The target is a DUF3562 domain-containing protein from Nocardioides iriomotensis.

Target sequence: MTLASQVAPDEETRVADVRARLRERFPDLDEDLITRAVDEAHRALDGASVRDFVPILVEKRARDVLLEHSRQ

Starting nanobody, numbered sequentially along the chain: QVQLVESGGGLVQAGGSLRLSCAASGNTDNILMVGWYRQTPGSQRELVATILINRDGSAGNTNYVDSVKGRFTISGDNAKNTVYLQMSSLKPEDTAVYYCNLDQANYSRLSVNDYWGQGTQVTVSS

The predicted pose of the binder on its target:
């Protein structure tokens, strides 16, 4: 029997989607750099009391970091 | 919906201090995070510091980029809808226009509204 709570993806799944989108947006940057930028952005939000928007904020912060590296 | 006004910039000698203010007005419900960015001509805006805003409007955890750790402190005053950046031990390389950024939850659209101020110039002379 399917669980009644299967509707929304969890935070970790949504953050993994963020990483995938940023890899597509920054194809010239090293994959390890993208992973570190996402992980650092996510850890900076560990203290957020409202978690529903964490993946959106992770994407914004990681993108901002990656833009700095892409301007070589 | 939200307007941000930065103030407190100016000219200061290296080693000096400044306190920047970011005052928010309008519909300030559901603020998630406030950040300070800085920009020099010809470059992208660079993240400097962030402060999380709790559901009740109180200040939460802070985060800093490495180049400012130990010198800059971000803080909030919920009663005044204002976020501060205390800058100490200023260096010429801190010279930039400093911008405040605010992220606001939009529960109806499950999205984040993002707002920017006009910027305030900080100039650090050697």
């Amino acid at each position: 029997m399917t669980l009644a709570s299967q509707v929304a993806p969890d935070e970790e799944t949504r953050v993994a989607d963020v990483r995938a989108r940023l890899r597509e947006r920054f194809p010239d940057l090293d994959e390890d750099l993208i992973t570190r930028a996402v992980d650092e952005a996510h850890r900076a939000l560990d203290g957020a009391s409202v978690r529903d928007f964490v993946p959106i904020l992770v994407e914004k912060r990681a993108r901002d970091v990656l833009l700095e590296h892409s301007r070589q | 919906q939200v307007q941000l006004v930065e103030s407190g910039g100016g000219l200061v000698q290296a080693g000096g201090s400044l306190r920047l203010s970011c005052a928010a007005s309008g519909n300030t419900d559901n603020i998630l995070m406030v950040g300070w960015y800085r920009q020099t001509p010809g470059s992208q805006r660079e993240l400097v510091a962030t402060i999380l805003i709790n559901r009740d409007g109180s200040a939460g955890n802070t985060n800093y980029v490495d180049s400012v750790k130990g010198r800059f402190t971000i803080s909030g005053d919920n009663a005044k809808n204002t976020v501060y950046l205390q800058m100490s031990s200023l260096k010429p390389e801190d010279t930039a226009v400093y911008y405040c950024n605010l992220d606001q939850a939009n529960y109806s659209r499950l999205s984040v509204n993002d707002y920017w101020g006009q910027g305030t110039q900080v100039t650090v002379s050697s």

All structures and binding outcomes here are computed, and none has been measured.

Step 1 makes two changes in the binder's CDR3, L110→D/D114→E, and computed binding goes up. Position 110 only grazes target F53 and I56, whether it holds leucine or aspartate. Position 114 keeps its salt bridge to target K60, and glutamate, longer by one methylene, may reach that lysine more comfortably. This step alone cannot divide the credit. Both changes are carried forward in the incumbent, the best design so far, on which each new step is built and against which it is judged.

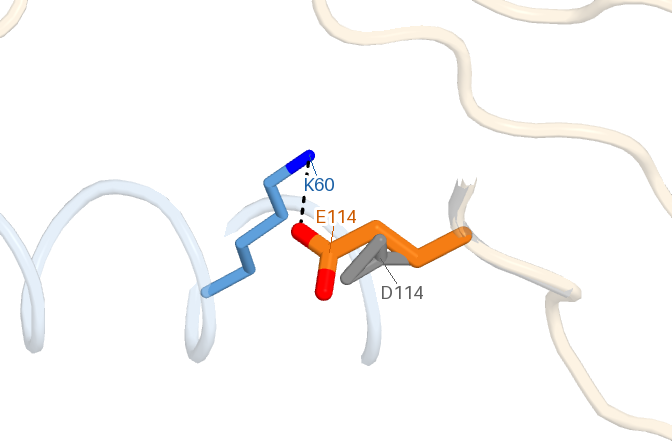
D114→E beside target K60, with the old side chain gray, the new one orange and the target blue. In every panel, a dashed line is a polar contact in that particular model; only those that persist from model to model count as bonds in the text.

Step 2, N106→D in CDR3, is predicted to be harmless but no improvement, so the incumbent stays. Asparagine and aspartate are similar in shape, and each only brushes target F53, which suggests that the added charge finds nothing to engage. Framework Q44 gains a contact with target L67, to no evident benefit.

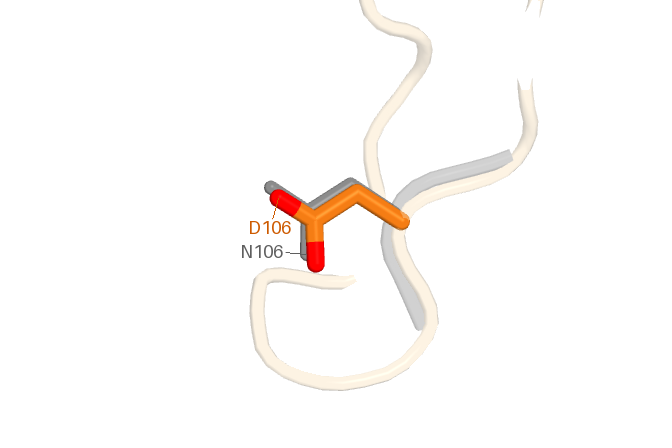
N106→D, with no target residue near enough to be drawn.

In step 3, the CDR3 pair A105→L/Y107→R ranks far lower and is dropped. In the incumbent, both A105 and Y107 lie against target F53, whereas the variant cannot be placed reliably on the target. Leucine may crowd a space suited to a methyl group, or arginine may be a poor substitute for an aromatic ring. Either change, or both, could be responsible.

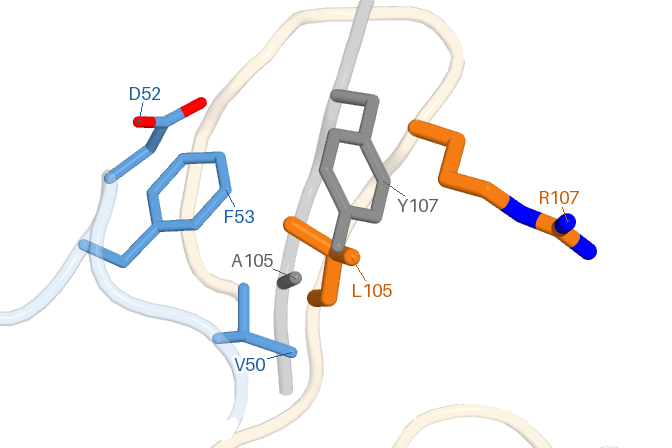
A105→L/Y107→R with target V50, D52 and F53.

Step 4 tries D110→E/S111→F, also in CDR3, and the variant underperforms in silico. Where D110 only skims the target, E110 forms a salt bridge with target R14. F111 stays as marginal to target F53 and I56 as the serine it replaces. Elsewhere, binder Y107 gains contact with target V50, while binder R55 loses its backbone hydrogen bond to target S49. A new salt bridge does not guarantee a better design, and neither change is kept.

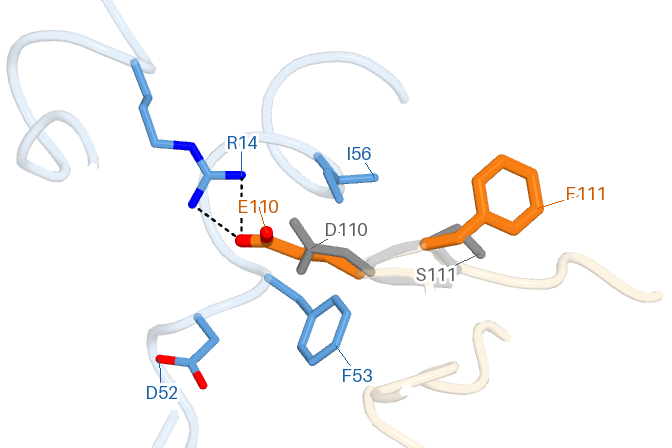
D110→E/S111→F with target R14, D52, F53 and I56.

Step 5 turns to CDR1 with M33→Q, which is predicted to be helpful. Methionine makes only glancing contact with target L45 and L57, while glutamine settles against L57. A polar residue can pack through its methylenes while leaving its amide free to meet water, and that closer fit may explain the gain. Q33 joins D110 and E114 in the incumbent.

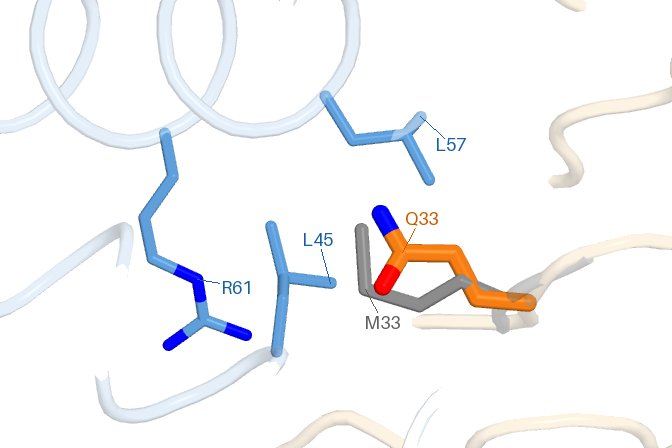
M33→Q with target L45, L57 and R61.

In step 6, D110→L restores the starting residue at this CDR3 position, and computed binding holds about level. Both side chains stay at the fringe of target F53 and I56. Since undoing this half of step 1 costs nothing clear, the earlier gain probably comes from D114→E. The incumbent retains D110.

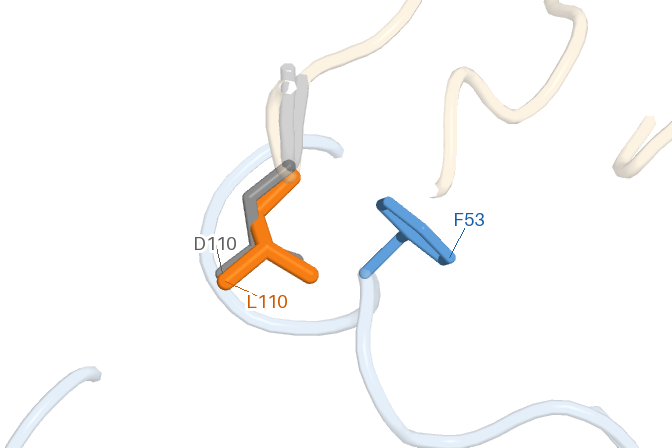
D110→L with target F53.

With Y107→V in CDR3, step 7 sends computed binding down. Tyrosine rests against target F53, but the short, branched valine hardly reaches it, and binder V112 also loses its contact with target L57. The broad ring may both cover F53 and help hold the rest of the loop in place. Y107 stays.

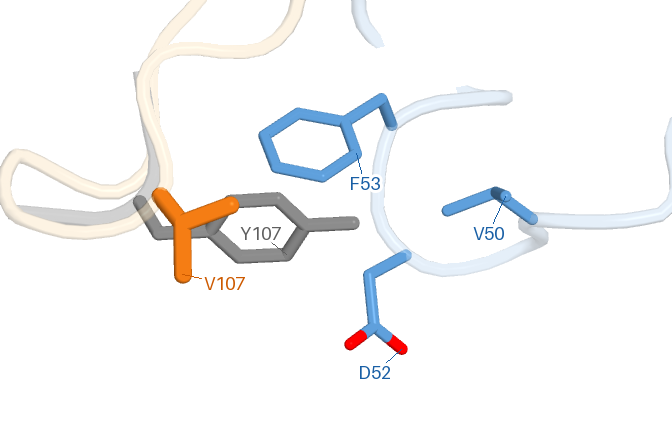
Y107→V with target V50, D52 and F53.

Step 8 combines a CDR2 change and a CDR3 change, I53→V/D110→G, and ranks about level with the incumbent, which is retained. Before and after, position 53 only skirts target S49, and position 110 does the same at target F53 and I56. Leucine, aspartate and glycine all appear acceptable at 110, as might be expected at the rim of an interface.

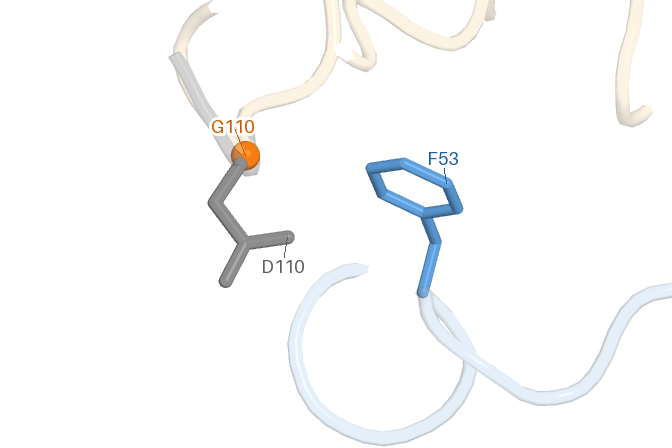
D110→G with target F53.

Step 9 puts two aromatic rings into CDR3, N106→F/S111→F, and is predicted to be very harmful. Position 106 trades a faint contact with target F53 for one with target I56. Position 111 leaves the edge of those same residues to lie against target E59, and binder D110 gains a salt bridge to target R14. Meanwhile binder R55 comes off target V50, and binder V112 off target L57. The added bulk seems to shift the binder, exchanging hydrophobic packing for peripheral contacts. The pair is discarded.

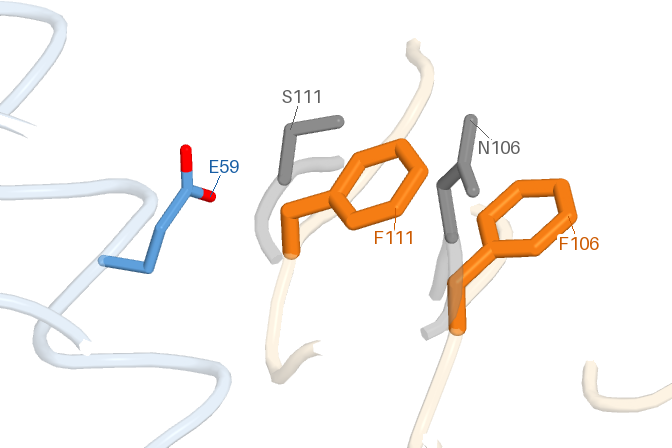
N106→F/S111→F with target E59, the old binder laid onto the new pose.

In step 10, R55→Y/Y107→I, in CDR2 and CDR3 respectively, ranks lower and is set aside. Y55 preserves the backbone hydrogen bond to target S49 but lacks arginine's contact with target V50. I107 still meets target F53, yet binder V112 loses target L57, just as it does with valine at 107. That echo suggests a branched aliphatic residue supports the loop less well than tyrosine, though either change could account for the decline.

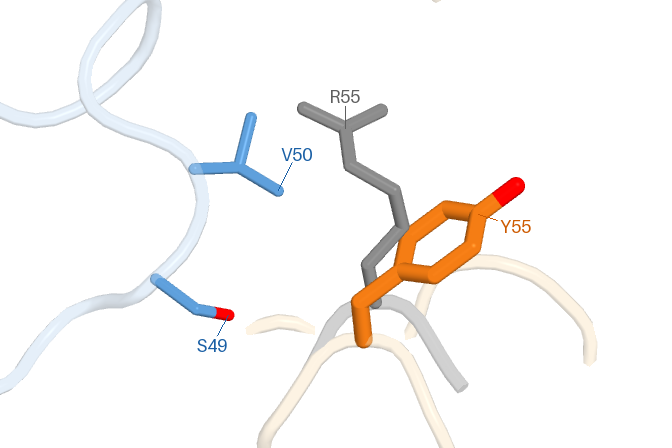
R55→Y with target S49 and V50.

Step 11 makes the CDR3 change V112→Y, and computed binding drops sharply. Valine nestles among target F53, I56 and L57. Tyrosine keeps I56 and reaches target K60, but gives up F53 and L57. The ring is probably too large for the hydrophobic spot that valine fills, and the incumbent keeps V112.

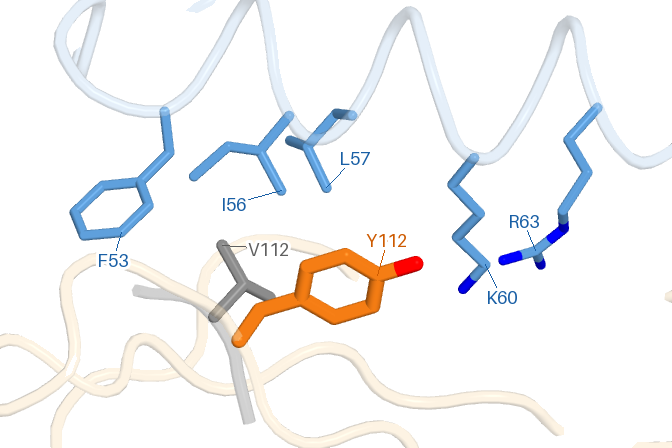
V112→Y with target F53, I56, L57, K60 and R63.

Step 12, D103→G in CDR3, underperforms badly in silico and is not adopted. Aspartate lies against target L57 and K60 and forms a salt bridge with the lysine. With glycine, no dependable binding arrangement emerges. The change removes charge and packing together and may also loosen the loop, so these effects cannot be separated here.

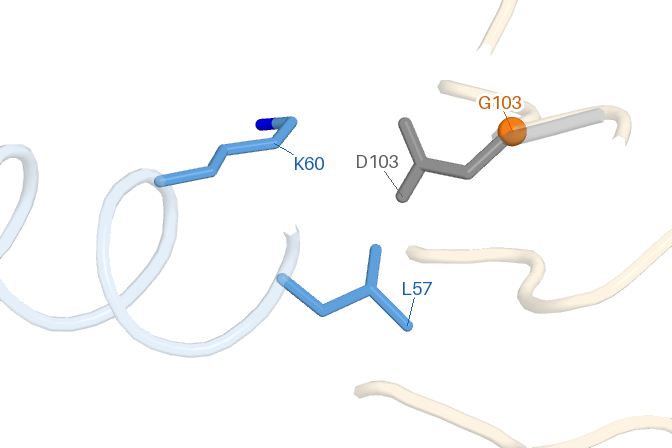
D103→G with target L57 and K60.

Step 13 pairs changes in CDR1 and CDR3, D29→Y/V112→I, and is predicted to be harmful. Position 29 has no lasting contact with the target in either form. Isoleucine at 112 holds on to target F53 and I56 but loses L57. The contacts point to 112, where even one extra carbon may spoil the fit, although an indirect effect of Y29 remains possible. The incumbent is unchanged.

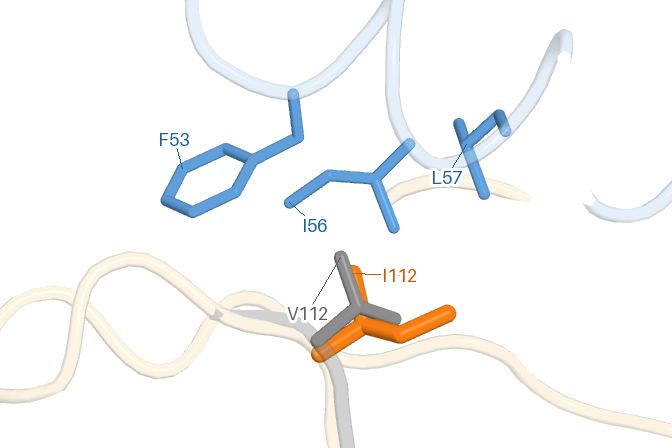
V112→I with target F53, I56 and L57.

In step 14, I53→V/D103→T alters CDR2 and CDR3, and computed binding goes down steeply. Position 53 remains on the margin of target S49. Threonine at 103 still touches target L57 and K60 but cannot form the salt bridge, and binder V112 slips off L57. Because V53 is tolerated in step 8, suspicion falls on T103. Neither change goes forward.

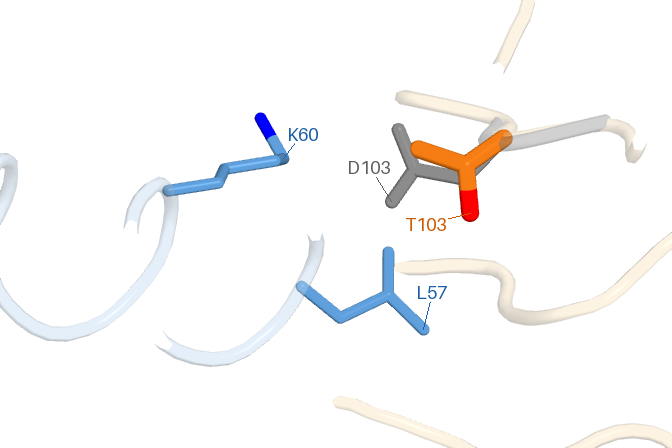
D103→T with target L57 and K60.

Step 15 introduces L52→G/N106→F, again in CDR2 and CDR3, and the variant ranks far lower. In the incumbent, L52 covers G47 and A48 in a target loop, while N106 scarcely meets target F53. The variant has no trustworthy placement from which to read contacts. Losing the leucine's packing is a plausible cause, but F106 also features in the large decline of step 9, so the blame stays unresolved. Both changes are dropped.

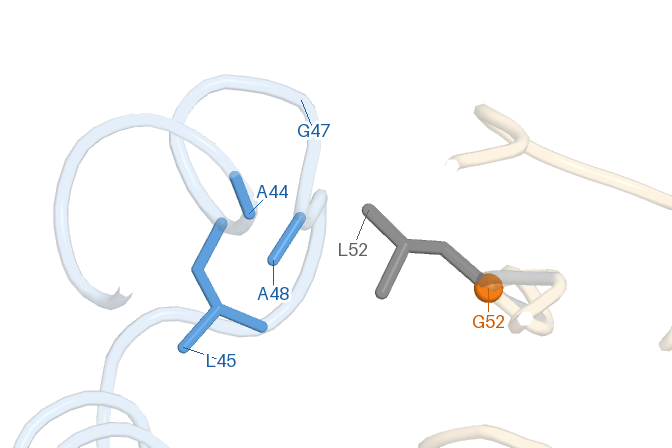
L52→G with target A44, L45, G47 and A48, the variant laid onto the earlier design's pose.

Step 16 tries V112→A in CDR3, which is predicted to be strongly harmful. Of valine's contacts with target F53, I56 and L57, alanine retains only a light touch on I56. Read alongside tyrosine and isoleucine, this suggests a narrow size preference: a smaller side chain falls short, and larger ones sit differently. Valine remains.

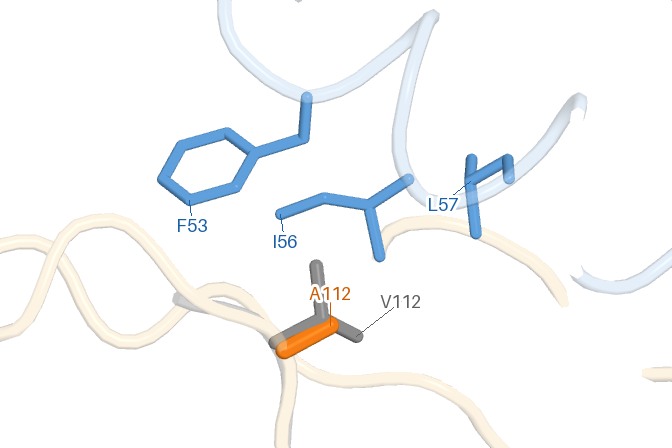
V112→A with target F53, I56 and L57.

In step 17, the CDR3 change D103→T is made alone and ranks far below the incumbent. Threonine again keeps contact with target L57 and K60 while the salt bridge disappears and binder V112 loses L57. A new hydrogen bond from framework Y37 to K60 does not compensate. T103 is thus sufficient for a decline like that of step 14. As glycine also fares poorly, the negative charge is probably what matters, and D103 stays.

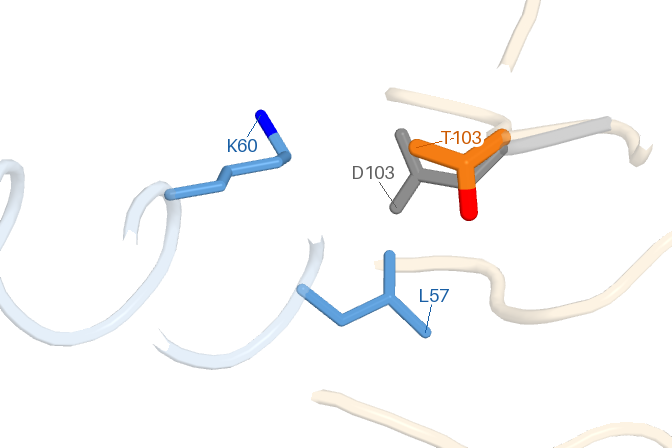
D103→T with target L57 and K60.

Step 18, R55→M in CDR2, performs about as well as the incumbent in silico and does not replace it. Methionine loses the backbone hydrogen bond to target S49 but keeps the contact with target V50, the reverse of tyrosine in step 10. The useful feature at 55 may therefore be a long, flexible chain lying against V50, more than the charge or the hydrogen bond.

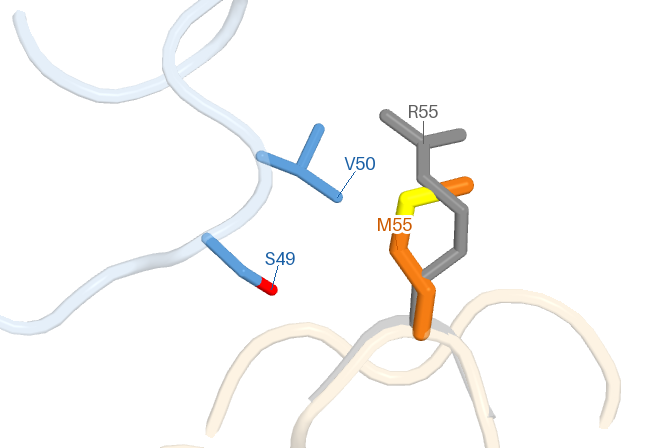
R55→M with target S49 and V50.

Step 19 makes the CDR1 change L32→R, and computed binding falls a long way. Leucine sits against target V50, F53 and L57, while the arginine variant finds no convincing position on the target. Burying a charge against these nonpolar side chains would be costly, which is the likely explanation. L32 is kept.

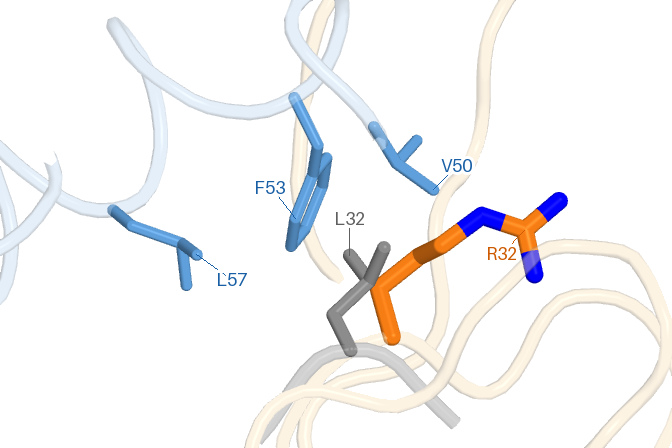
L32→R with target V50, F53 and L57.

The best design overall is the incumbent from step 5, carrying M33→Q/L110→D/D114→E. It ranks far higher than the starting nanobody, and its interface is predicted with confidence.

Final sequence: QVQLVESGGGLVQAGGSLRLSCAASGNTDNILQVGWYRQTPGSQRELVATILINRDGSAGNTNYVDSVKGRFTISGDNAKNTVYLQMSSLKPEDTAVYYCNLDQANYSRDSVNEYWGQGTQVTVSS

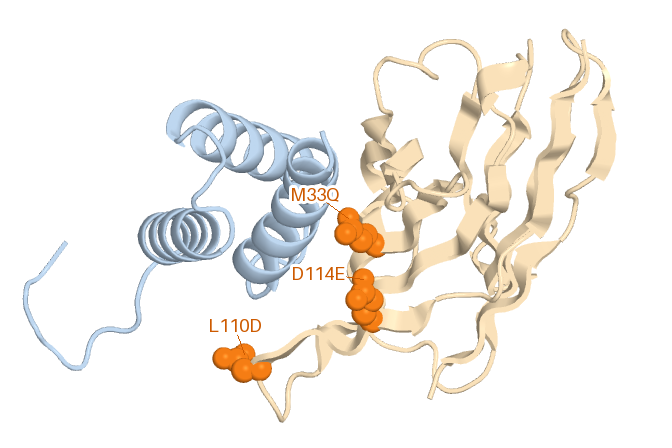
The whole final complex, with the target pale blue, the binder pale orange and the side chains of M33→Q/L110→D/D114→E as orange spheres.

The predictions favor a binder that closely covers the target's hydrophobic patch, formed by V50 in a loop and F53, I56 and L57 on a helix. On the binder, that means leucine at 32, valine at 112 and tyrosine at 107, with glutamine preferred to methionine at 33. The contact between binder V112 and target L57 is worth watching, since many lower-ranked variants lose it. A long, flexible side chain, arginine or methionine, suits position 55. The small A105 and the hydrophobic L52 also look worth keeping, though each is changed only as part of a pair.

The other predicted anchor is target K60, which favors acidic partners on the binder: aspartate at 103 and, probably, glutamate over aspartate at 114. Modelled hydrogen bonds from binder N101, T50 and Y37 to target K60, R61 and D64, respectively, accompany these salt bridges, but their importance is untested. Binder position 110 accepts varied residues, and conservative changes at 53 and 106 appear harmless. The predictions argue against putting arginine into the hydrophobic patch, resizing 112, removing the charge at 103, or loading 106 and 111 with aromatic bulk, even when new contacts appear at the rim.